Designing a minibinder for the FDX-ACB domain of phenylalanine–tRNA ligase

The target is the FDX-ACB domain of the phenylalanine–tRNA ligase beta subunit from Nitrosococcus oceani.

Target sequence: SKFPAIRRDIAFLVNANIPVQVVFDCLKGCESDILKEFQLFDVYTGKGIDPDKKSLALKLILQHPSYTLTDDRVNIFIERVMALLVTELGAIIR

Starting binder sequence: NSTIGIYIFTIMIALRKLSRIAKRKGSGARELKKSLKKLKKKFKEMEKNSNYSKEELYKFIKELRKAIKKYQ

The two are predicted to dock like this:
């Protein structure tokens, strides 16, 4: 695509026993014409996090083949992704 | 507040998912249909109040997720 790509980072808590692959599979099942890739870049357990939880941070690369994404379109998509993670995995948004 | 908005949107998605499960199961979903009616009423009361927190919304989401797991 000749249109700009946009990076957005998301972070959330899940039960520590949820394998990272389950998170990836959830995101792969998200039907979207703008999610080009995603990558886990941080896993945190420690102070400030309940012992049965872990914090995950993912990079999302967003791009449309036919037009430049607006902030509003991106924000709506991020809200949909976060709602999916909460619904399917019990993710907690801090 | 974006977290509250995300949680409200999550509740709407979860209720819709429960409705689809109830339709798919038909007469075998009598308990689910009763529970769904109560859950929808509870959410409507939360919306009327406008005095809900992230913690209250997430608690309700946990209730909805439990119902989805039970009946799916």
């Amino acid at each position: 695509s000749k249109f700009p790509a946009i990076r957005r980072d998301i972070a959330f808590l899940v039960n520590a026993n949820i394998p990272v692959q389950v998170v990836f599979d959830c995101l792969k099942g998200c039907e979207s014409d703008i999610l080009k890739e995603f990558q886990l870049f941080d896993v945190y357990t420690g102070k400030g996090i309940d012992p049965d939880k872990k914090s995950l941070a993912l990079k999302l690369i967003l791009q449309h083949p036919s037009y430049t994404l607006t902030d509003d379109r991106v924000n709506i998509f991020i809200e949909r992704v976060m709602a999916l993670l909460v619904t399917e995995l019990g993710a907690i948004i801090r | 507040n974006s977290t509250i908005g995300i949680y409200i949107f999550t509740i709407m998605i979860a209720l819709r998912k429960l409705s689809r499960i109830a339709k798919r199961k038909g007469s075998g979903a009598r308990e689910l249909k009763k529970s769904l009616k109560k859950l929808k009423k509870k959410f409507k009361e939360m919306e009327k109040n406008s005095n809900y927190s992230k913690e209250e919304l997430y608690k309700f989401i946990k209730e909805l997720r439990k119902a989805i797991k039970k009946y799916q």

All structures and binding outcomes here are computed predictions, and none comes from a laboratory measurement.

Trial 1. Ser2→Arg changes a residue at the start of the binder's first helix, where serine makes no lasting contact with the target. Predicted affinity increases, and this variant becomes the running best. The arginine only grazes the target's Ile78. Its length may let it reach the edge of the site, though so light a touch does not fully explain the gain.

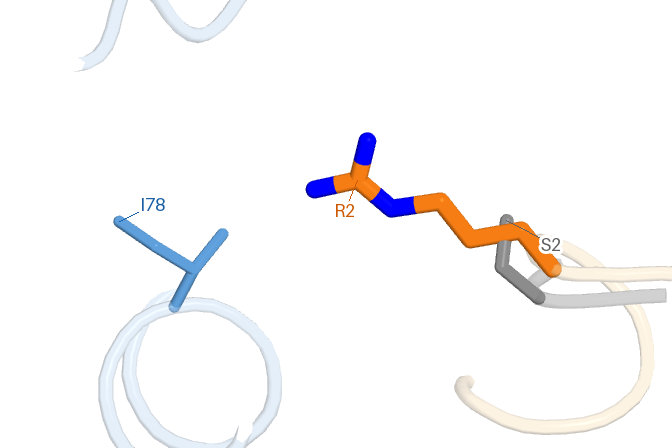
Ser2→Arg near the target's Ile78, with the old side chain in gray, the new one in orange and target residues in blue. Throughout, dashed lines are the polar contacts of just the one model drawn; a bond that most other predictions lack is treated as absent in the text.

Trial 2. Lys33→Met alters the second helix, at a position with no consistent target contact. Predicted affinity is about the same, so the running best keeps its lysine. Methionine does not engage the target either, which probably explains why removing the charge matters so little.

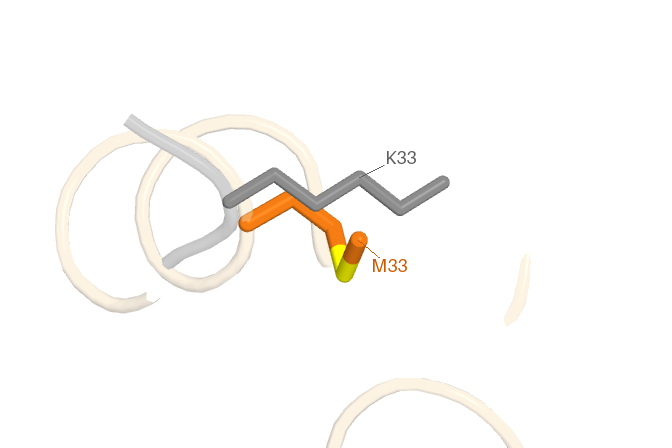
Lys33→Met, with no target residue near enough to draw.

Trial 3. Tyr7→Thr replaces a first-helix tyrosine that rests against the target's Val86 and Ile93 and hydrogen-bonds to the Ile93 backbone. Predicted affinity decreases sharply, and Tyr7 stays. The variant cannot be placed reliably on the target. Threonine also has a hydroxyl, but is presumably too short to make the same bond or cover the same nonpolar surface.

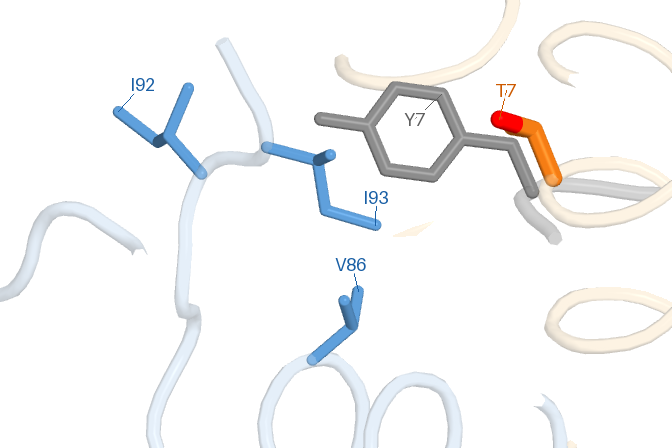
Tyr7→Thr superimposed on the earlier design's pose, beside target residues Val86, Ile92 and Ile93.

Trial 4. Arg65→Asn falls in the third helix. The arginine hydrogen-bonds to the backbone of the target's Val86, Thr87 and Glu88, and lies against Thr87 and Gly90. The variant scores far below the running best and is set aside. Asparagine keeps only the bond to Thr87, and the binder's Lys17 loses its salt bridge to the target's Glu88. A target helix ends here, and arginine's broad, positive tip probably suits its exposed carbonyls better than a short amide does.

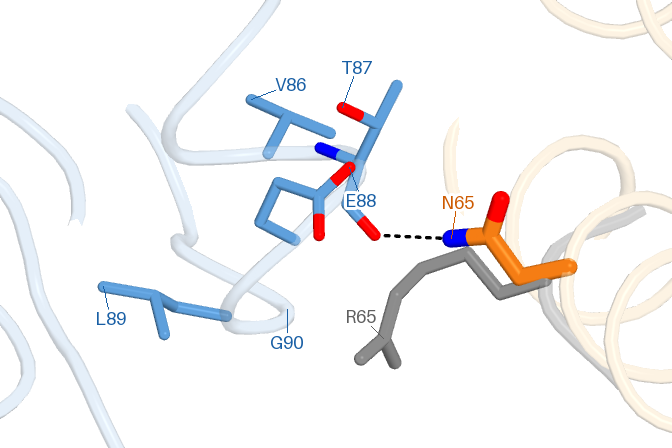
Arg65→Asn beside the target stretch from Val86 to Gly90.

Trial 5. Arg2→Lys keeps the positive charge of the residue that brushes the target's Ile78. The mutation is expected to hurt considerably, so Arg2 remains. The binder settles in a different position, with the lysine just reaching the target's Asn15 and the binder's Phe9 parting from Arg80. Charge alone seems insufficient here, although the faint contacts do not show why the two residues differ so much.

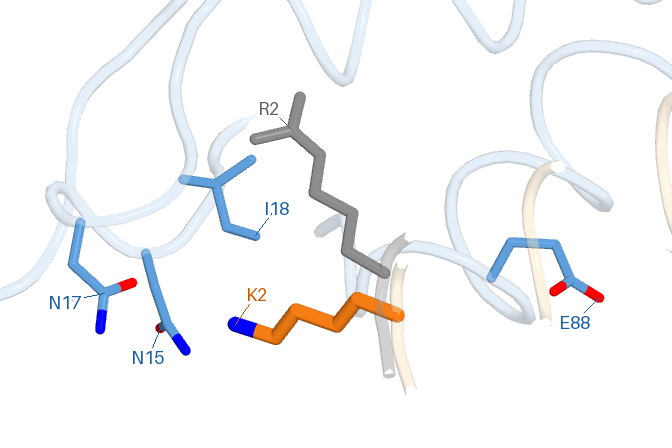
Arg2→Lys with the old binder overlaid on the new pose, near target residues Asn15, Asn17, Ile18 and Glu88.

Trial 6. Arg65→Lys makes the same exchange at the residue bonded to the target backbone from Val86 to Glu88. Predicted affinity is much lower, and the mutation is dropped. No dependable binding arrangement emerges. Lysine's compact amine probably cannot span neighboring carbonyls as arginine's flat guanidinium group can.

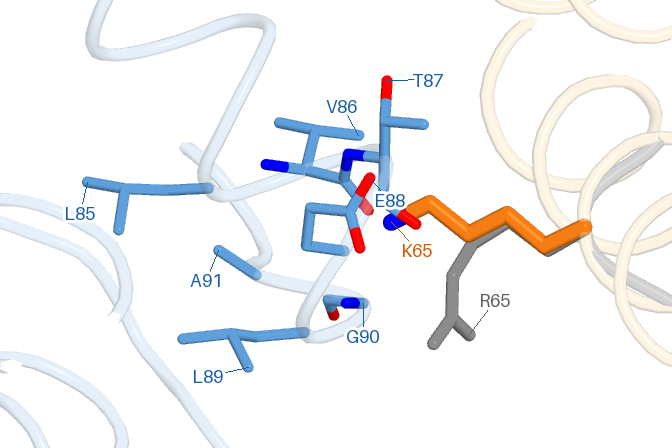
Arg65→Lys superimposed on the earlier design's pose, along target residues Leu85 to Ala91.

Trial 7. Arg65→Ser puts a small polar residue in place of the arginine that bonds to the end of the target helix and touches Gly90. Predicted affinity decreases steeply, leaving the running best unchanged. Serine only skims the target's Thr87. The binder's Tyr58 picks up a contact with Val86, but Lys17 again loses its salt bridge to Glu88. Serine appears too short to take over arginine's hydrogen bonds.

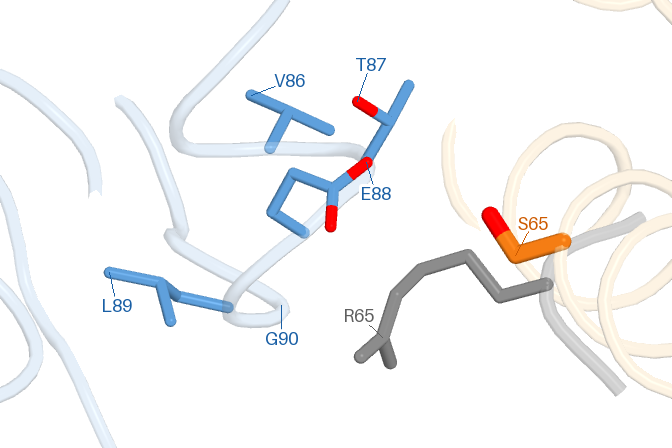
Arg65→Ser with target residues Val86, Thr87, Glu88, Leu89 and Gly90.

Trial 8. Tyr7→Leu substitutes an aliphatic side chain for the ring that contacts the target's Val86 and Ile93 and bonds to the Ile93 backbone. This variant scores below the running best, and tyrosine is retained. Leucine holds on to Val86 but loses Ile93, while the binder's Tyr58 moves its hydrogen bond from the Gly90 backbone to that of Ile93. The loss is milder than with threonine, suggesting that nonpolar bulk does part of tyrosine's job.

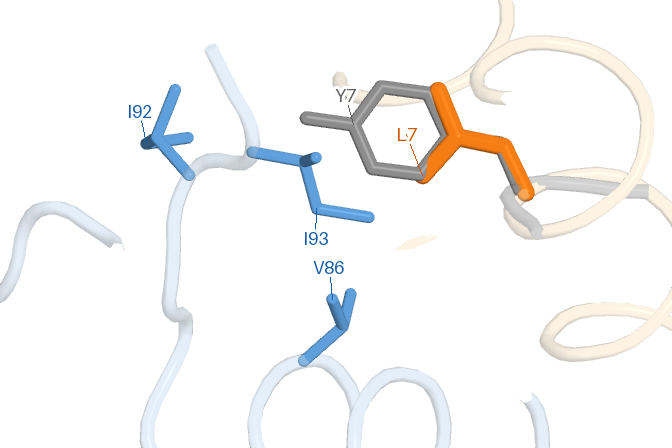
Tyr7→Leu next to the target's Val86, Ile92 and Ile93.

Trial 9. Arg65→Tyr brings an aromatic ring to the position that hydrogen-bonds to the backbone of the target's Val86, Thr87 and Glu88. Predicted affinity is far lower, and Arg65 stays. The modelled complex is too uncertain to read contacts from. Tyrosine is long and can donate a hydrogen bond, but it is stiff and uncharged, which may make it a poor match for the helix end.

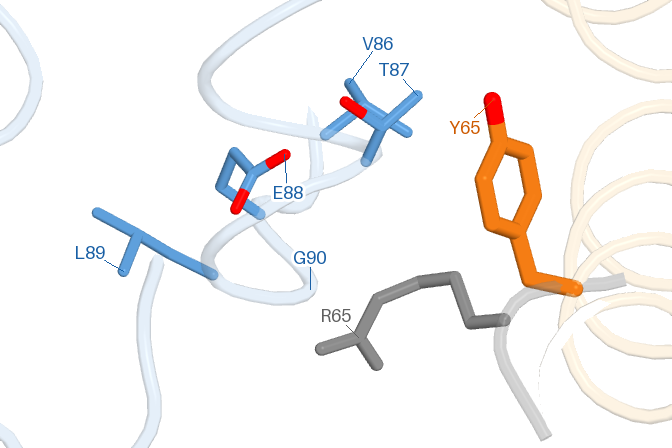
Arg65→Tyr shown with target residues Val86 through Gly90.

Trial 10. Tyr7→Trp enlarges the aromatic residue that sits against the target's Val86 and Ile93. The change is expected to hurt badly and is not carried forward. The binder has no convincing placement on the target. The wider ring may not fit, and its NH is unlikely to land where tyrosine's hydroxyl does. With both smaller and larger replacements faring worse, this position seems to need a particular shape.

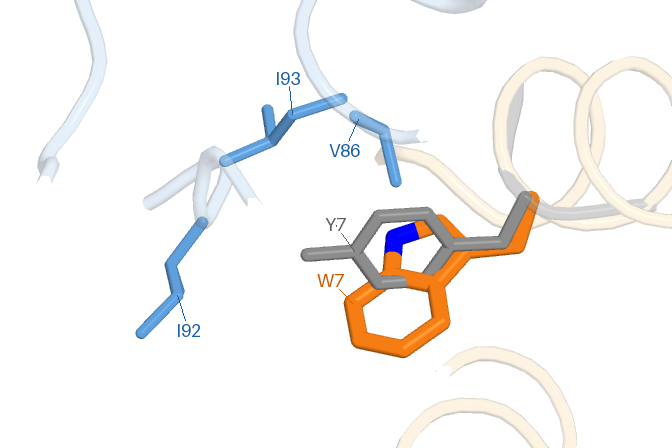
Tyr7→Trp overlaid on the earlier design's pose, with the target's Val86, Ile92 and Ile93.

Trial 11. Arg65→Leu removes both the charge and the side-chain hydrogen bonds from the residue lying against the target's Thr87 and Gly90. Predicted affinity decreases, so the arginine is kept. Leucine still rests against Thr87, while the binder's Tyr7 loses touch with Val86. The penalty is smaller than for asparagine, lysine, serine or tyrosine, perhaps because leucine preserves some of the nonpolar contact made by arginine's stem.

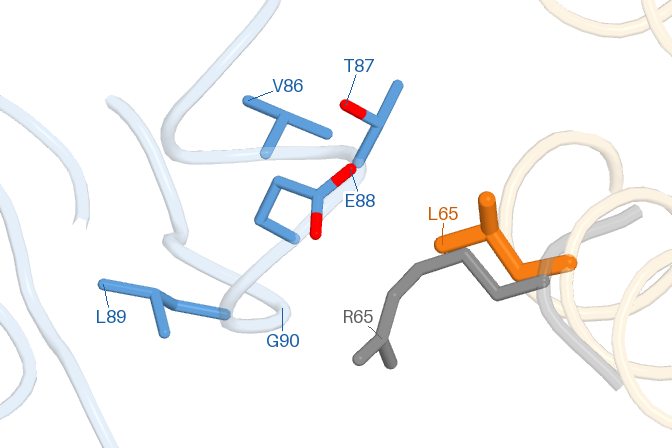
Arg65→Leu alongside the target segment from Val86 to Gly90.

Trial 12. Tyr58→Leu changes a third-helix tyrosine that hydrogen-bonds to the backbone of the target's Gly90 and leans on Ile92. The variant scores well below the running best, a large loss, and is discarded. Its position on the target is unresolved. Leucine is shorter and has no hydroxyl, so it probably cannot secure this target loop as tyrosine does.

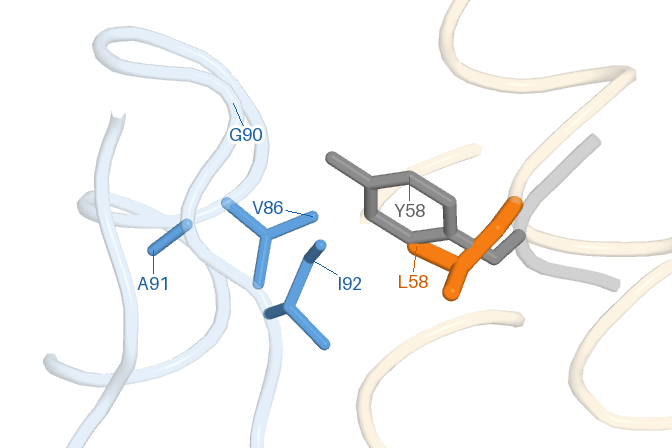
Tyr58→Leu near target residues Val86, Gly90, Ala91 and Ile92.

Trial 13. Phe9→Ile replaces a first-helix ring that lies across the target's Glu79, Arg80 and Ala83. Predicted affinity is higher, and Ile9 joins Arg2 in the running best. Isoleucine keeps the contacts with Glu79 and Ala83 and gives up Arg80, while the binder's Ile6 now reaches Ala83 too. A more compact side chain may let the two helices nest more closely around that small alanine.

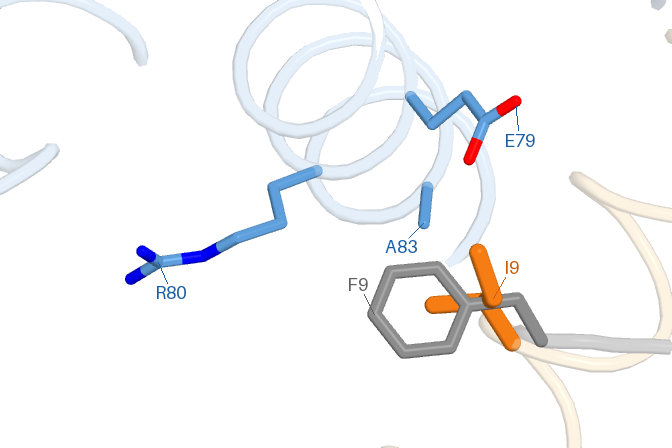
Phe9→Ile facing the target's Glu79, Arg80 and Ala83.

Trial 14. Tyr58→Leu returns, this time in the design carrying Ile9, where the tyrosine still bonds to the target's Gly90 backbone and touches Ile92. Predicted affinity again decreases greatly, and Tyr58 remains. As before, no trustworthy complex is modelled. The change in the first helix apparently does not make up for losing this hold on the target loop.

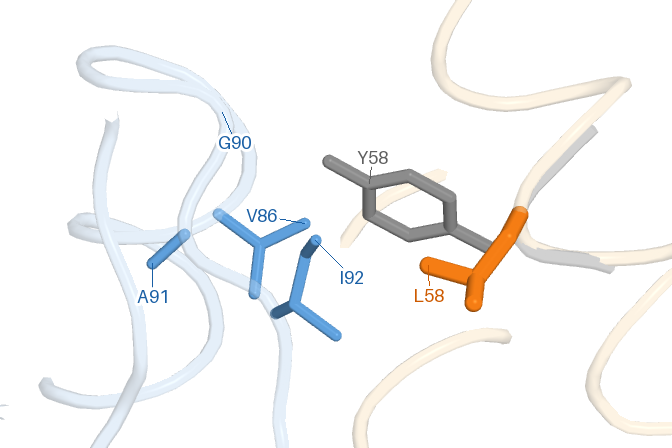
Tyr58→Leu superimposed on the earlier design's pose, with target residues Val86, Gly90, Ala91 and Ile92.

Trial 15. Ser53→Thr adds a methyl group in the binder loop before the third helix, where serine has no regular contact with the target. The variant scores about level with the running best, which keeps Ser53. Threonine also stays clear of the target, so this conservative exchange probably leaves the interface undisturbed.

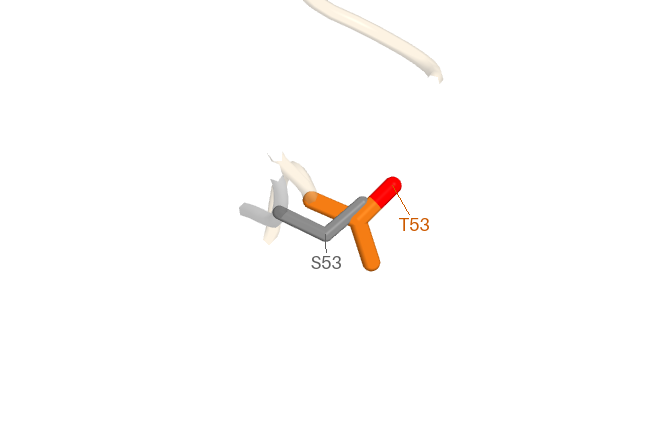
Ser53→Thr, with no target residue within drawing distance.

Trial 16. Thr10→Ala trims a first-helix residue that presses against the target's Val86 and Thr87. The mutation is expected to help, and it enters the running best. Alanine contacts Ala83 and Val86, and its backbone forms a hydrogen bond with the target's Thr87. The binder's Ile13 also gains contacts with Ala83 and Thr87. Threonine's branched side chain may have been holding the helices apart, so that removing bulk lets more of their surfaces meet.

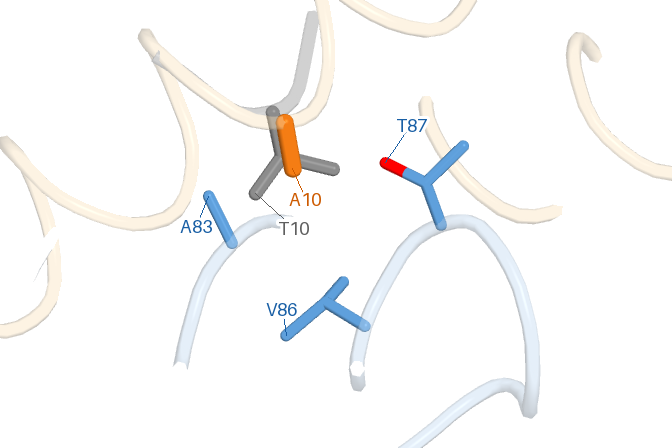
Thr10→Ala opposite the target's Ala83, Val86 and Thr87.

Trial 17. Ile6→Lys introduces a positive charge at a first-helix position nestled among the target's Glu79, Met82, Ala83 and Ile93. Predicted affinity is much lower, so Ile6 stays. The prediction gives no reliable docking for this variant. Although Glu79 offers an opposite charge, the rest of the patch is nonpolar, and burying an amine there is likely to be costly.

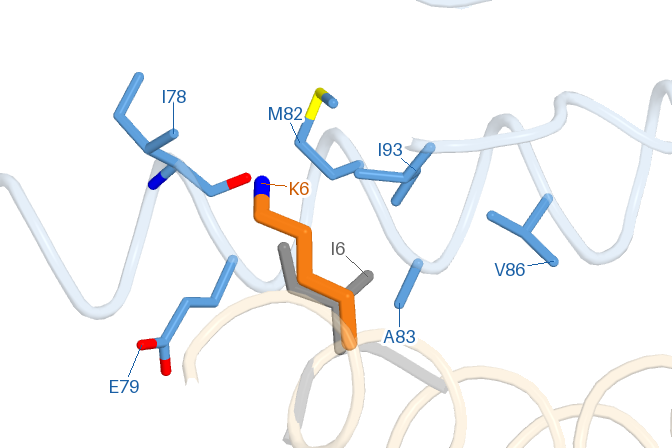
Ile6→Lys overlaid on the earlier design's pose, among target residues Ile78, Glu79, Met82, Ala83, Val86 and Ile93.

Trial 18. Ile6→Glu places a negative charge where isoleucine meets the same target residues, Glu79, Met82, Ala83 and Ile93. This variant scores far below the running best and is not kept. Its binding arrangement is also uncertain. Repulsion from Glu79 could contribute, but since both charges fare badly, the simpler inference is that the patch needs a hydrophobic partner.

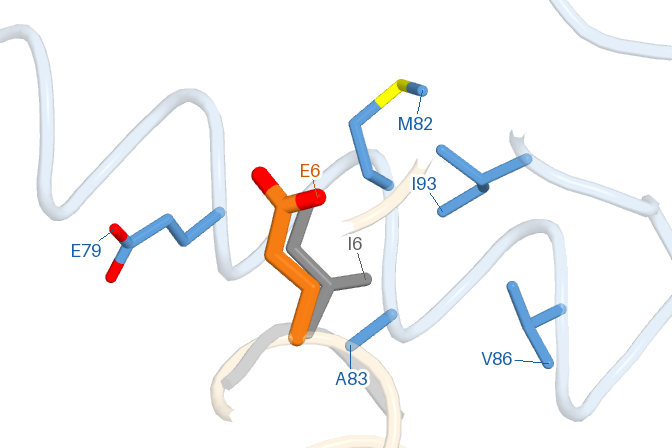
Ile6→Glu overlaid on the earlier design's pose, with the target's Glu79, Met82, Ala83, Val86 and Ile93.

The best design overall comes from trial 16 and carries Ser2→Arg + Phe9→Ile + Thr10→Ala. Its predicted affinity is far higher than that of the starting binder, and its interface is modelled with confidence.

Final binder sequence: NRTIGIYIIAIMIALRKLSRIAKRKGSGARELKKSLKKLKKKFKEMEKNSNYSKEELYKFIKELRKAIKKYQ

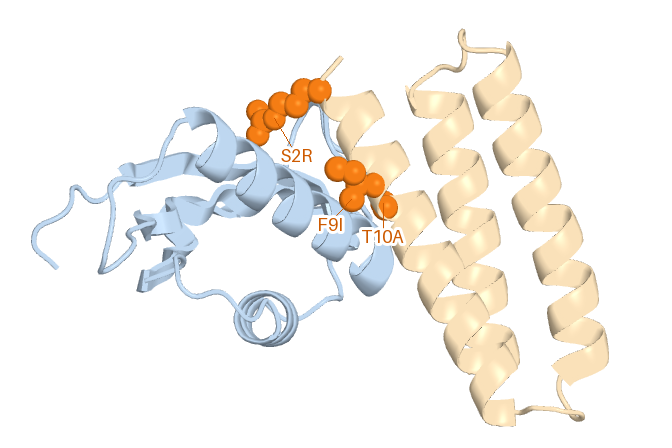
The whole final complex, with the target in pale blue, the binder in pale orange and side chains that differ from the start as orange spheres.

The predictions favor a binder that fits closely along the target helix from Ile78 to Leu89 and hydrogen-bonds to the backbone at its end and in the following loop. On the binder's first helix, that means a hydrophobic residue at position 6, against the target's Met82, Ala83 and Ile93. It also means compact side chains facing Ala83, with isoleucine preferred to phenylalanine at position 9 and alanine to threonine at position 10. Arginine is favored at position 2, for reasons the contacts leave unclear.

The backbone bonds are best made by the binder's original residues: Tyr7 to the target's Ile93, Tyr58 to Gly90 and Arg65 to Thr87. Each combines reach, a hydrogen-bond donor and close side-chain contact, and every replacement tried lowers predicted affinity. The binder's Thr3, Ile13 and Ile61 add contacts with the target's Ile93, Thr87 and Val86 respectively, and its Lys17 pairs with Glu88, though none of these is tested by mutation.

The predictions argue against a charge at position 6, extra bulk at positions 9 and 10, and treating lysine as a stand-in for arginine or tryptophan for tyrosine. The mutations at positions 33 and 53, away from the target, make little predicted difference.